User: The target is a ketosteroid isomerase from Cyanobacteriota: MSKELIEQAVAGYFDNMVAMNPQGWVDNFAEDGIVYDPVGNPPSIAHETFQDFFGMLSSFFKNIEISKDSIFISANQAAVKWTMKVVAKNDKNASTEGISIFEINEAGKIQKVSAYWDDTALRSQLQGSKNS

The starting antibody Fv is: VH: QVQLVQSGAEVKKPGASVKVSCKAFGYTYEWNPTHWVRQAPGQGLEWVGWISILLGVTRYAQKFQGRVTMTRDTSISTAYMELSRLRSDDTAVYYCARGDINRWFLLGSWGQGTMVTVSS VL: DIQMTQSPSSVSASVGDRVTIACQASQYISNFLNWYQQRPGKAPQLLIYKASKLQSGVPSRFSGSGSGTDFTLTINSLQPEDFATYYCQQHNTYPQTFGGGTKLEIK

Co-folded model of the target and the binder:
Amino acid sequence: MSKELIEQAVAGYFDNMVAMNPQGWVDNFAEDGIVYDPVGNPPSIAHETFQDFFGMLSSFFKNIEISKDSIFISANQAAVKWTMKVVAKNDKNASTEGISIFEINEAGKIQKVSAYWDDTALRSQLQGSKNS
Amino acid sequence: QVQLVQSGAEVKKPGASVKVSCKAFGYTYEWNPTHWVRQAPGQGLEWVGWISILLGVTRYAQKFQGRVTMTRDTSISTAYMELSRLRSDDTAVYYCARGDINRWFLLGSWGQGTMVTVSS
Amino acid sequence: DIQMTQSPSSVSASVGDRVTIACQASQYISNFLNWYQQRPGKAPQLLIYKASKLQSGVPSRFSGSGSGTDFTLTINSLQPEDFATYYCQQHNTYPQTFGGGTKLEIK
């Protein structure tokens, strides 16, 4: 598995989320590709739920920015430390950070992504002051 | 799992406003919106819009833009829909509905409905 | 907005019959189509999602098929409790829209 294929899949995942591009995002996934986001919630199959996911993102947020702070690749997997900053449609700002683990199949598609982050911290900021 | 309970039936005159409530009981996932769908007597279902309980962010069907306002009270897990400048063709049962964590628009949980009658 | 056209608007059938209900979208919606059942005096209930997948607790006599713009709901071996109105709904494109409904009457 080339590092370039893994890096391309990871970039496609984050960049299309930032761009609010549902089809571009889901095209990075295997047909049976699984999402744990955050880990602890019921998993979803990306090709089954992506329209709902992006419908909510575009309805909640004016802007999403994600930096890939560190990327570590081993075998067919990538571990990505990221920081996300959002501006909600109610003009509140929030930021959060997490780690996502990507498993890439031999076709260069995401077979599984597991996102480790605490969504209660994000929700708290979105309910609080405009600049938290 | 989640149970949705709506306020009681309303009778209104043309030109008035109505506000319907929808209280959620049981497990609620704050990211999931509460949808509003109406049904005129003998007619089909019509999506009115949705509100995020978490953010108070709303989205309305274009037909209702300017006449509908959706609000919520997070302290009591309640969503509200207010429809203004009522006319006789607003007579309908108004439902609230919700999806689950990963399938936000697959409306698996519905309130019992609130009949709103607009008559002169 | 995407128009969803259901046919027929009503159908009468006997217990044990096979019934097929059609739903057509005015634009391509892939398979992002749900079916709901509404019994008289009750709120709708989710029956099928993603065109063909049964919601938990739905009897296997219900099935859905189709992709793109043309979809069907089939009820095999109709039962008395299947007396209801059936609605399709697309959620591929905002706003989500419903079909006009098909009323199933059982003799």

Where do they meet?

Model: The site is mostly helical. Heavy-chain CDR-H1 and CDR-H2 cover a hydrophobic patch around target Phe60 and Leu126. CDR-H3 reaches target Pro42 and Asp52, while the light chain sits near target Glu48 and Gln51. Numbering is sequential along each chain. All structures and binding outcomes here are computed, not measured.

User: What does heavy-chain V57I do?

Model: Val57, in CDR-H2, rests against target Lys89. The variant ranks worse than the parent, meaning the best design so far, and is dropped. No reliable pose emerges, so the cost of one extra carbon is unexplained.

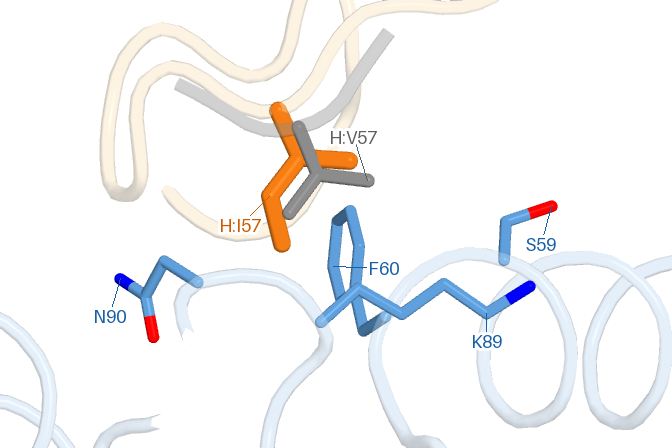
Heavy-chain V57I near target Phe60, Lys89 and Asn90, with the old side chain gray, the new one orange and target residues blue. In every panel, a dashed line is a polar contact in that particular model; the text follows the consensus of the predictions, so the two can differ.

User: What about heavy-chain W31Y with R59Y?

Model: Trp31, in CDR-H1, nestles among target Phe60, Phe61, Leu122, Arg123 and Leu126 and hydrogen-bonds to Asp119. Heavy-chain Arg59 only grazes target Ser59. Computed binding goes down sharply, leaving no dependable structure. Tyrosine may be too small to fill tryptophan's place, though either change could be responsible.

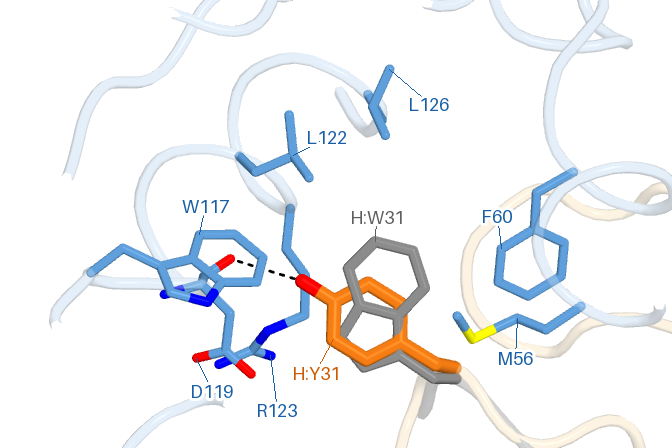
Heavy-chain W31Y among target Phe60, Asp119, Leu122, Arg123 and Leu126.

User: And light-chain K53W?

Model: Lys53, in CDR-L2, lies against target Glu48 and forms a salt bridge with it. The change is predicted to diminish binding. The new pose is uncertain, but a neutral indole cannot pair charges with glutamate, which is a plausible cause.

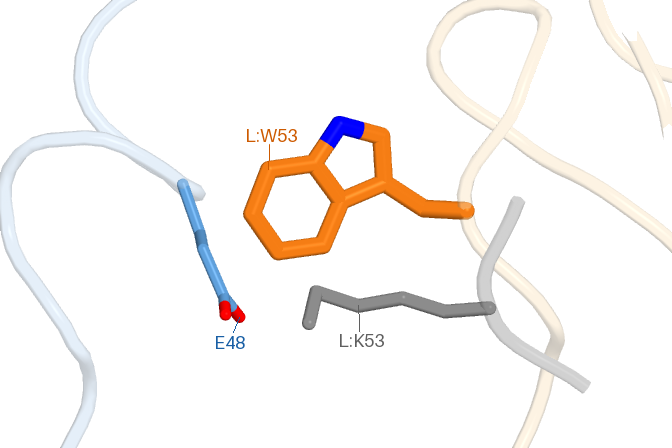
Light-chain K53W beside target Glu48.

User: How do heavy-chain R103L and W104S fare together?

Model: Both are in CDR-H3. Arg103 brushes target Thr49 and Asp52, while Trp104 touches target Met56 and makes a backbone hydrogen bond to Asp52. This variant ranks far lower and cannot be placed reliably. Losing the charge, the large ring or both could account for that.

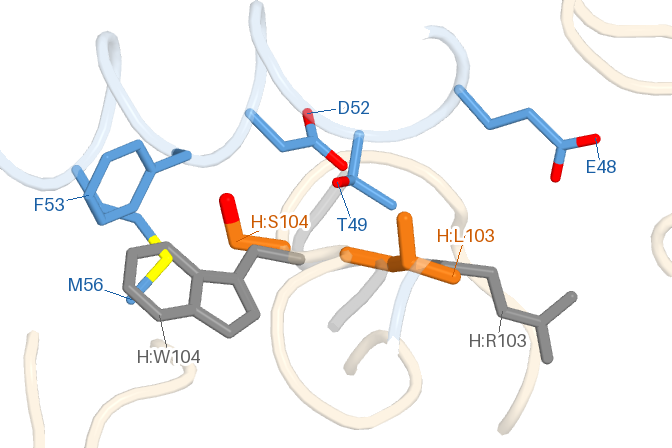
Heavy-chain R103L and W104S near target Glu48, Thr49, Asp52 and Met56.

User: What happens with heavy-chain I101P?

Model: Ile101, also in CDR-H3, leans on Pro42 in a target loop. Proline is predicted to be very damaging. There is no trustworthy pose to inspect, but its compact ring may give up that contact or bend the backbone unfavorably.

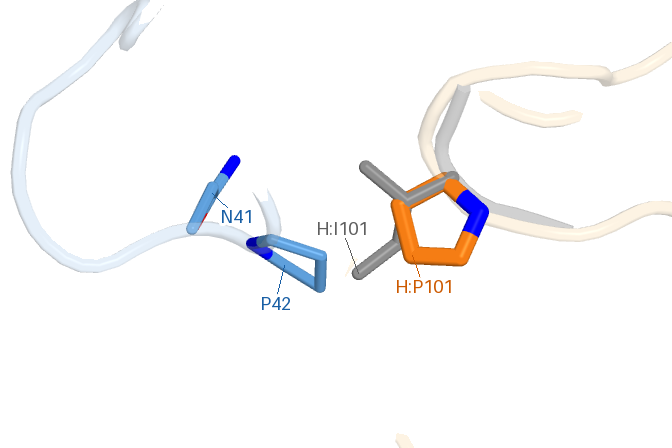
Heavy-chain I101P beside target Asn41 and Pro42.

User: And light-chain F32Y?

Model: Phe32, in CDR-L1, contacts target Phe50 and Gln51. The change is predicted to be tolerated, ranking about level, so the parent stays. Tyr32 keeps only the Gln51 contact, and light-chain His91 loses its hydrogen bond to target Asp52. The shared ring seems sufficient, with no net benefit from the hydroxyl.

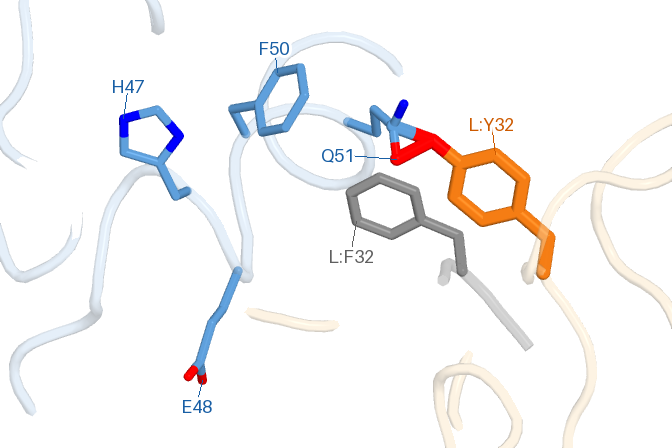
Light-chain F32Y near target His47, Glu48, Phe50 and Gln51.

User: What does heavy-chain F105Y do?

Model: Phe105, in CDR-H3, sits against target Asp52. With tyrosine, computed binding goes down, and the starting design remains the parent. The added hydroxyl may lack room or a bonding partner, but the pose is too uncertain to tell.

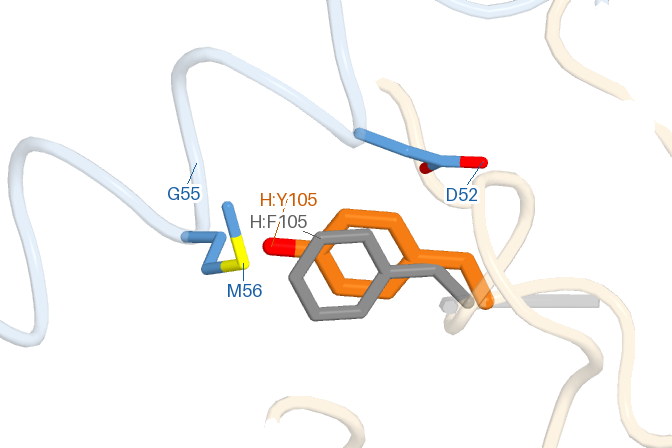
Heavy-chain F105Y near target Asp52, Gly55 and Met56.

User: What about heavy-chain N102H?

Model: Asn102, in CDR-H3, hydrogen-bonds to the backbone of target Pro42 and touches Ser44. The variant ranks better and becomes the parent. His102 keeps both interactions, adds a hydrogen bond to the target's Pro43 backbone, and contacts Pro43 and Thr49. Its ring probably suits this loop by offering more surface while still donating hydrogen bonds. Three light-chain contacts lapse: Phe32 with target Phe50, Lys50 with target Glu48, and His91 with target Asp52.

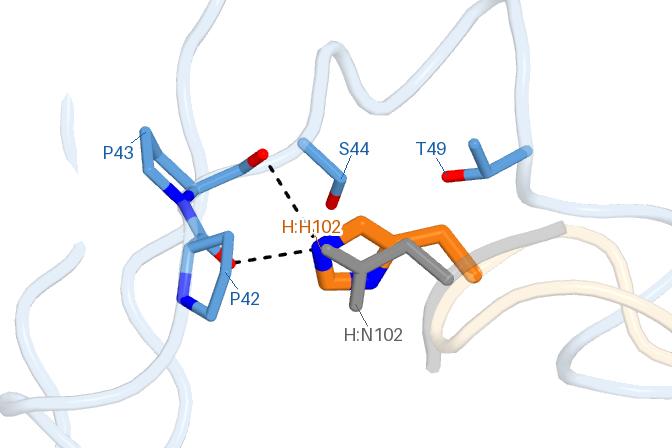
Heavy-chain N102H beside target Pro42, Pro43, Ser44 and Thr49.

User: How does heavy-chain G99P fare?

Model: Gly99, at the base of CDR-H3, has no lasting contact with the target. The change is predicted to boost binding greatly, so it joins His102 in the parent. Pro99 makes no lasting contact either, but other heavy-chain residues gain some: Trp31 reaches target Met56, Val57 reaches target Asn90, and the Leu54 backbone hydrogen-bonds to target Gln127. His102 lets go of target Pro43. Glycine is very flexible and proline very constrained, so the gain may come from holding the loop in a shape that fits the site.

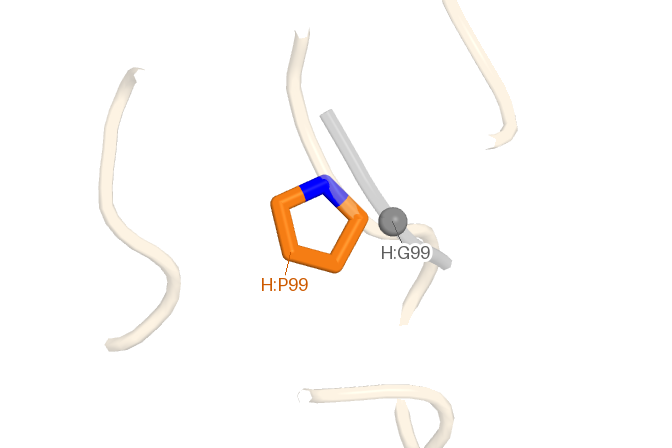
Heavy-chain G99P, with no target residue close enough to be drawn.

User: And heavy-chain W104Q?

Model: In this parent, Trp104 stretches along target Asp52, Gly55, Met56, Ser59 and Phe60, its backbone still hydrogen-bonded to Asp52. The variant ranks far worse. Gln104 hydrogen-bonds to the target's Gly55 backbone but packs only against Met56, and the recently gained contacts with target Gln127 and Asn90 disappear. One polar bond from a slender side chain apparently cannot replace a broad ring covering the face of a helix.

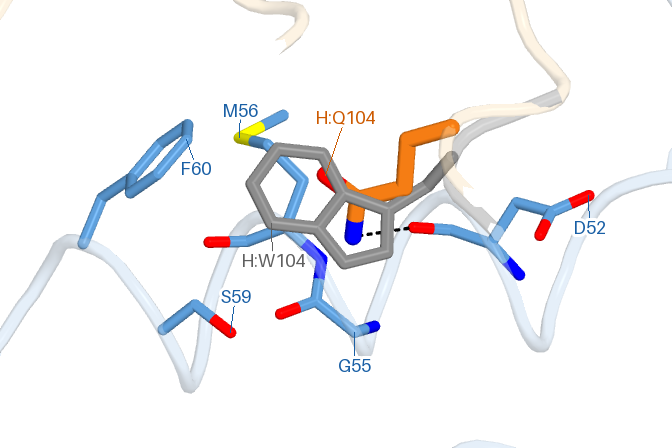
Heavy-chain W104Q along target Asp52, Gly55, Met56, Ser59 and Phe60.

User: What does heavy-chain I101P do in the current parent?

Model: Ile101 now touches target Asn41 as well as Pro42. Proline again ranks lower, though less severely than before. Pro101 has no persistent target contact, while heavy-chain Arg103 picks up one with target Thr49. Both results suggest that this position needs isoleucine's reach to meet the target loop.

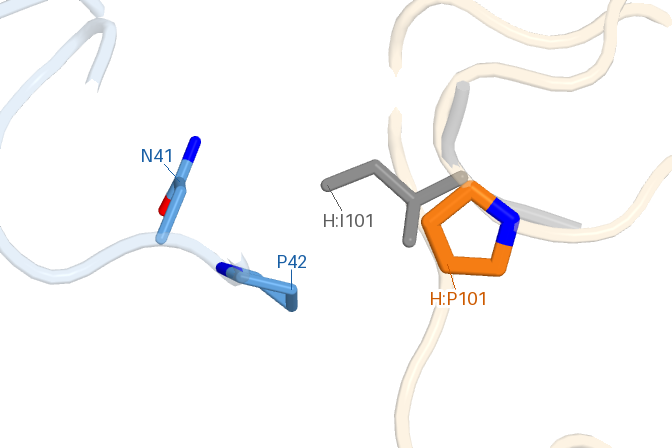
Heavy-chain I101P next to target Asn41 and Pro42.

User: What about heavy-chain W31R with L54F?

Model: Trp31 fills the hydrophobic patch, now including target Met56, and hydrogen-bonds to Asp119. Leu54, in CDR-H2, lies against target Arg123 and Gln127, with a backbone hydrogen bond to the latter. Together the changes are predicted to be highly damaging. Arg31 forms salt bridges with target Asp37 and Asp119 but keeps none of tryptophan's packing. Phe54 contacts target Asp119, Thr120 and Arg123, and heavy-chain Leu55 loses its backbone hydrogen bond to target Asn90. Uncovering the nonpolar patch probably costs more than the charge pairs return, although L54F may share the blame.

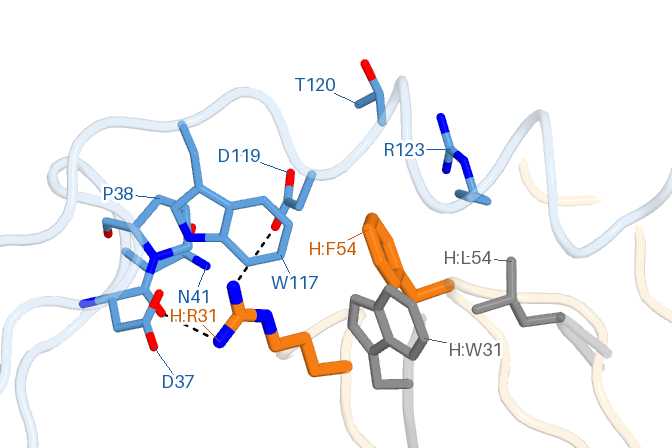
Heavy-chain W31R and L54F near target Asp37, Asp119, Thr120 and Arg123.

User: How do heavy-chain L55I and W104Y fare?

Model: Leu55, in CDR-H2, touches target Phe60 and Leu126 besides bonding to Asn90, and Trp104 covers the target helix from Asp52 to Phe60. Computed binding is about unchanged, and the parent is kept. Ile55 holds both nonpolar contacts and touches Asn90 without the hydrogen bond. Tyr104 no longer reaches Phe60, but retains the other helix contacts and adds a hydrogen bond to target Ser59. Compared with glutamine, this suggests that a flat aromatic face is what position 104 needs.

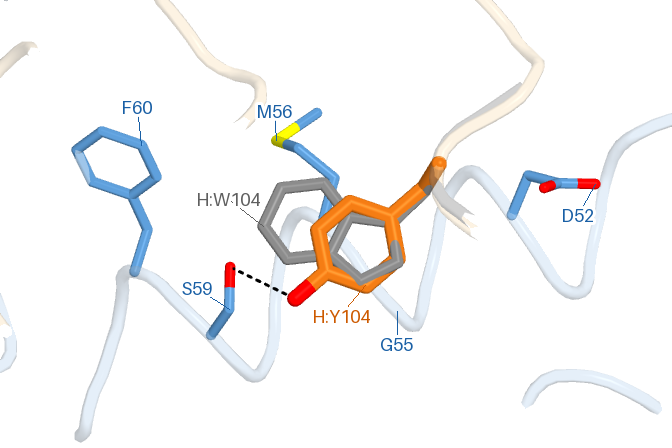
Heavy-chain W104Y along target Asp52, Gly55, Met56, Ser59 and Phe60.

User: And heavy-chain R103N?

Model: Arg103 only skims target Asp52 in this parent. Computed binding goes down steeply with asparagine. Asn103 makes glancing contact with target Thr49 and Asp52, while heavy-chain Trp50, Leu54 and Val57 lose interactions with target Phe60, Gln127 and Lys89, respectively. The local contacts do not explain so large a drop. Arginine's charge may complement the acidic target residues Glu48 and Asp52, or its side chain may support the shape of CDR-H3.

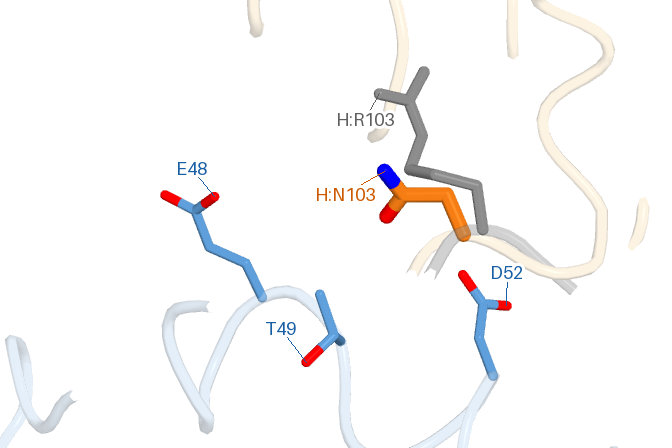
Heavy-chain R103N near target Glu48, Thr49 and Asp52.

User: What happens with heavy-chain V57I plus light-chain Q96W?

Model: Val57 now rests on target Lys89 and Asn90, and Gln96, in CDR-L3, has no consistent target contact. This variant ranks higher, so both changes pass into the parent. Ile57 keeps valine's contacts and extends to target Phe60, while Trp96 still makes no regular contact. Heavy-chain Glu30 stops packing against target Arg123. Isoleucine may cover the hydrophobic patch more fully, and tryptophan may brace the neighboring loops. Neither can take the credit separately, especially since V57I alone ranks worse in the starting design.

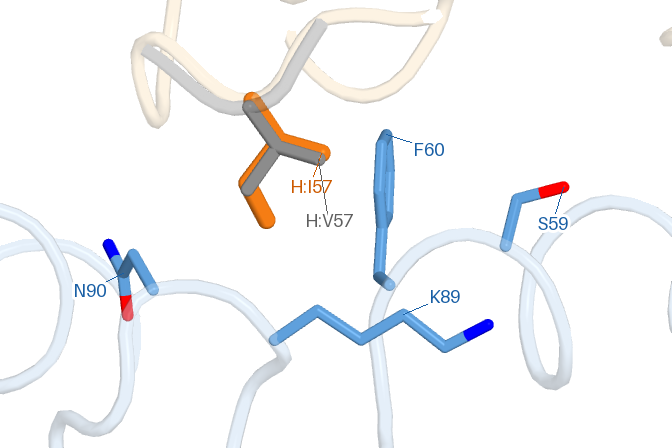
Heavy-chain V57I near target Ser59, Phe60, Lys89 and Asn90.

User: What about heavy-chain W104N with light-chain F32S?

Model: Trp104 still spans the target helix from Asp52 to Phe60, and Phe32 touches target Gln51. The pair is predicted to diminish binding greatly and is not kept. Asn104 packs and hydrogen-bonds only with target Asp52, and Ser32 falls out of contact. Trading two aromatic rings for small polar groups probably leaves too much of the helix bare, though their shares cannot be separated.

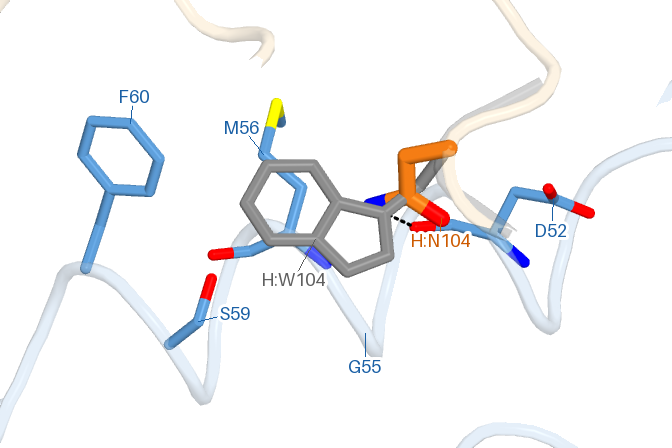
Heavy-chain W104N beside target Asp52, Gly55, Met56, Ser59 and Phe60.

User: Which design ranks best overall?

Model: The one carrying heavy-chain V57I, G99P and N102H with light-chain Q96W. It ranks far better than the start, and its interface is predicted with confidence. Its sequences are: VH: QVQLVQSGAEVKKPGASVKVSCKAFGYTYEWNPTHWVRQAPGQGLEWVGWISILLGITRYAQKFQGRVTMTRDTSISTAYMELSRLRSDDTAVYYCARPDIHRWFLLGSWGQGTMVTVSS VL: DIQMTQSPSSVSASVGDRVTIACQASQYISNFLNWYQQRPGKAPQLLIYKASKLQSGVPSRFSGSGSGTDFTLTINSLQPEDFATYYCQQHNTYPWTFGGGTKLEIK

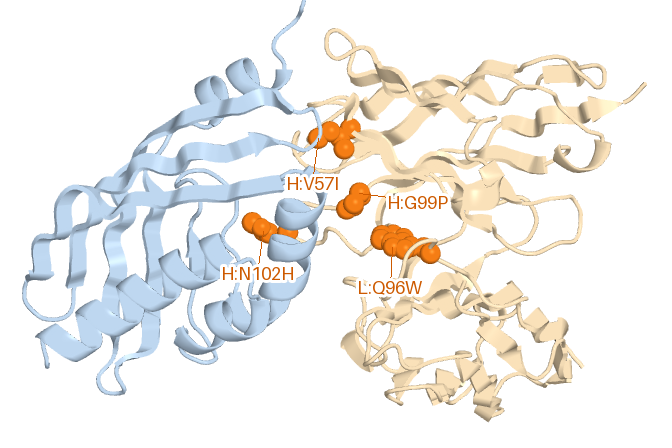
The final complex, with the target pale blue, the binder pale orange and side chains that differ from the start as orange spheres.

User: What does this target want from a binder?

Model: The predictions favor two large aromatics on the heavy chain. Trp31 fills the patch around target Phe60, Phe61, Leu122 and Leu126 while bonding to Asp119. Trp104 lies along the target helix from Asp52 to Phe60, where tyrosine also appears tolerated. Heavy-chain Trp50, Leu55 and Ile57 surround target Phe60 with nonpolar surface, and heavy-chain Phe105 sits against target Asp52.

At the target's Pro42 loop, they favor heavy-chain Ile101 for reach and His102 for packing and hydrogen bonding, with Pro99 probably stiffening CDR-H3 behind them. Complementary charges complete the best model: heavy-chain Arg103 pairs with target Glu48, and heavy-chain Glu30 with target Arg123.

The predictions disfavor smaller polar residues at heavy-chain 104, proline at 101, tyrosine at 105, and losing the positive side chain at heavy-chain 103 or light-chain 53. Both variants that replace heavy-chain Trp31 also rank far lower, though each carries a second change. Overall, they favor keeping the nonpolar surface covered over trading that coverage for new polar bonds.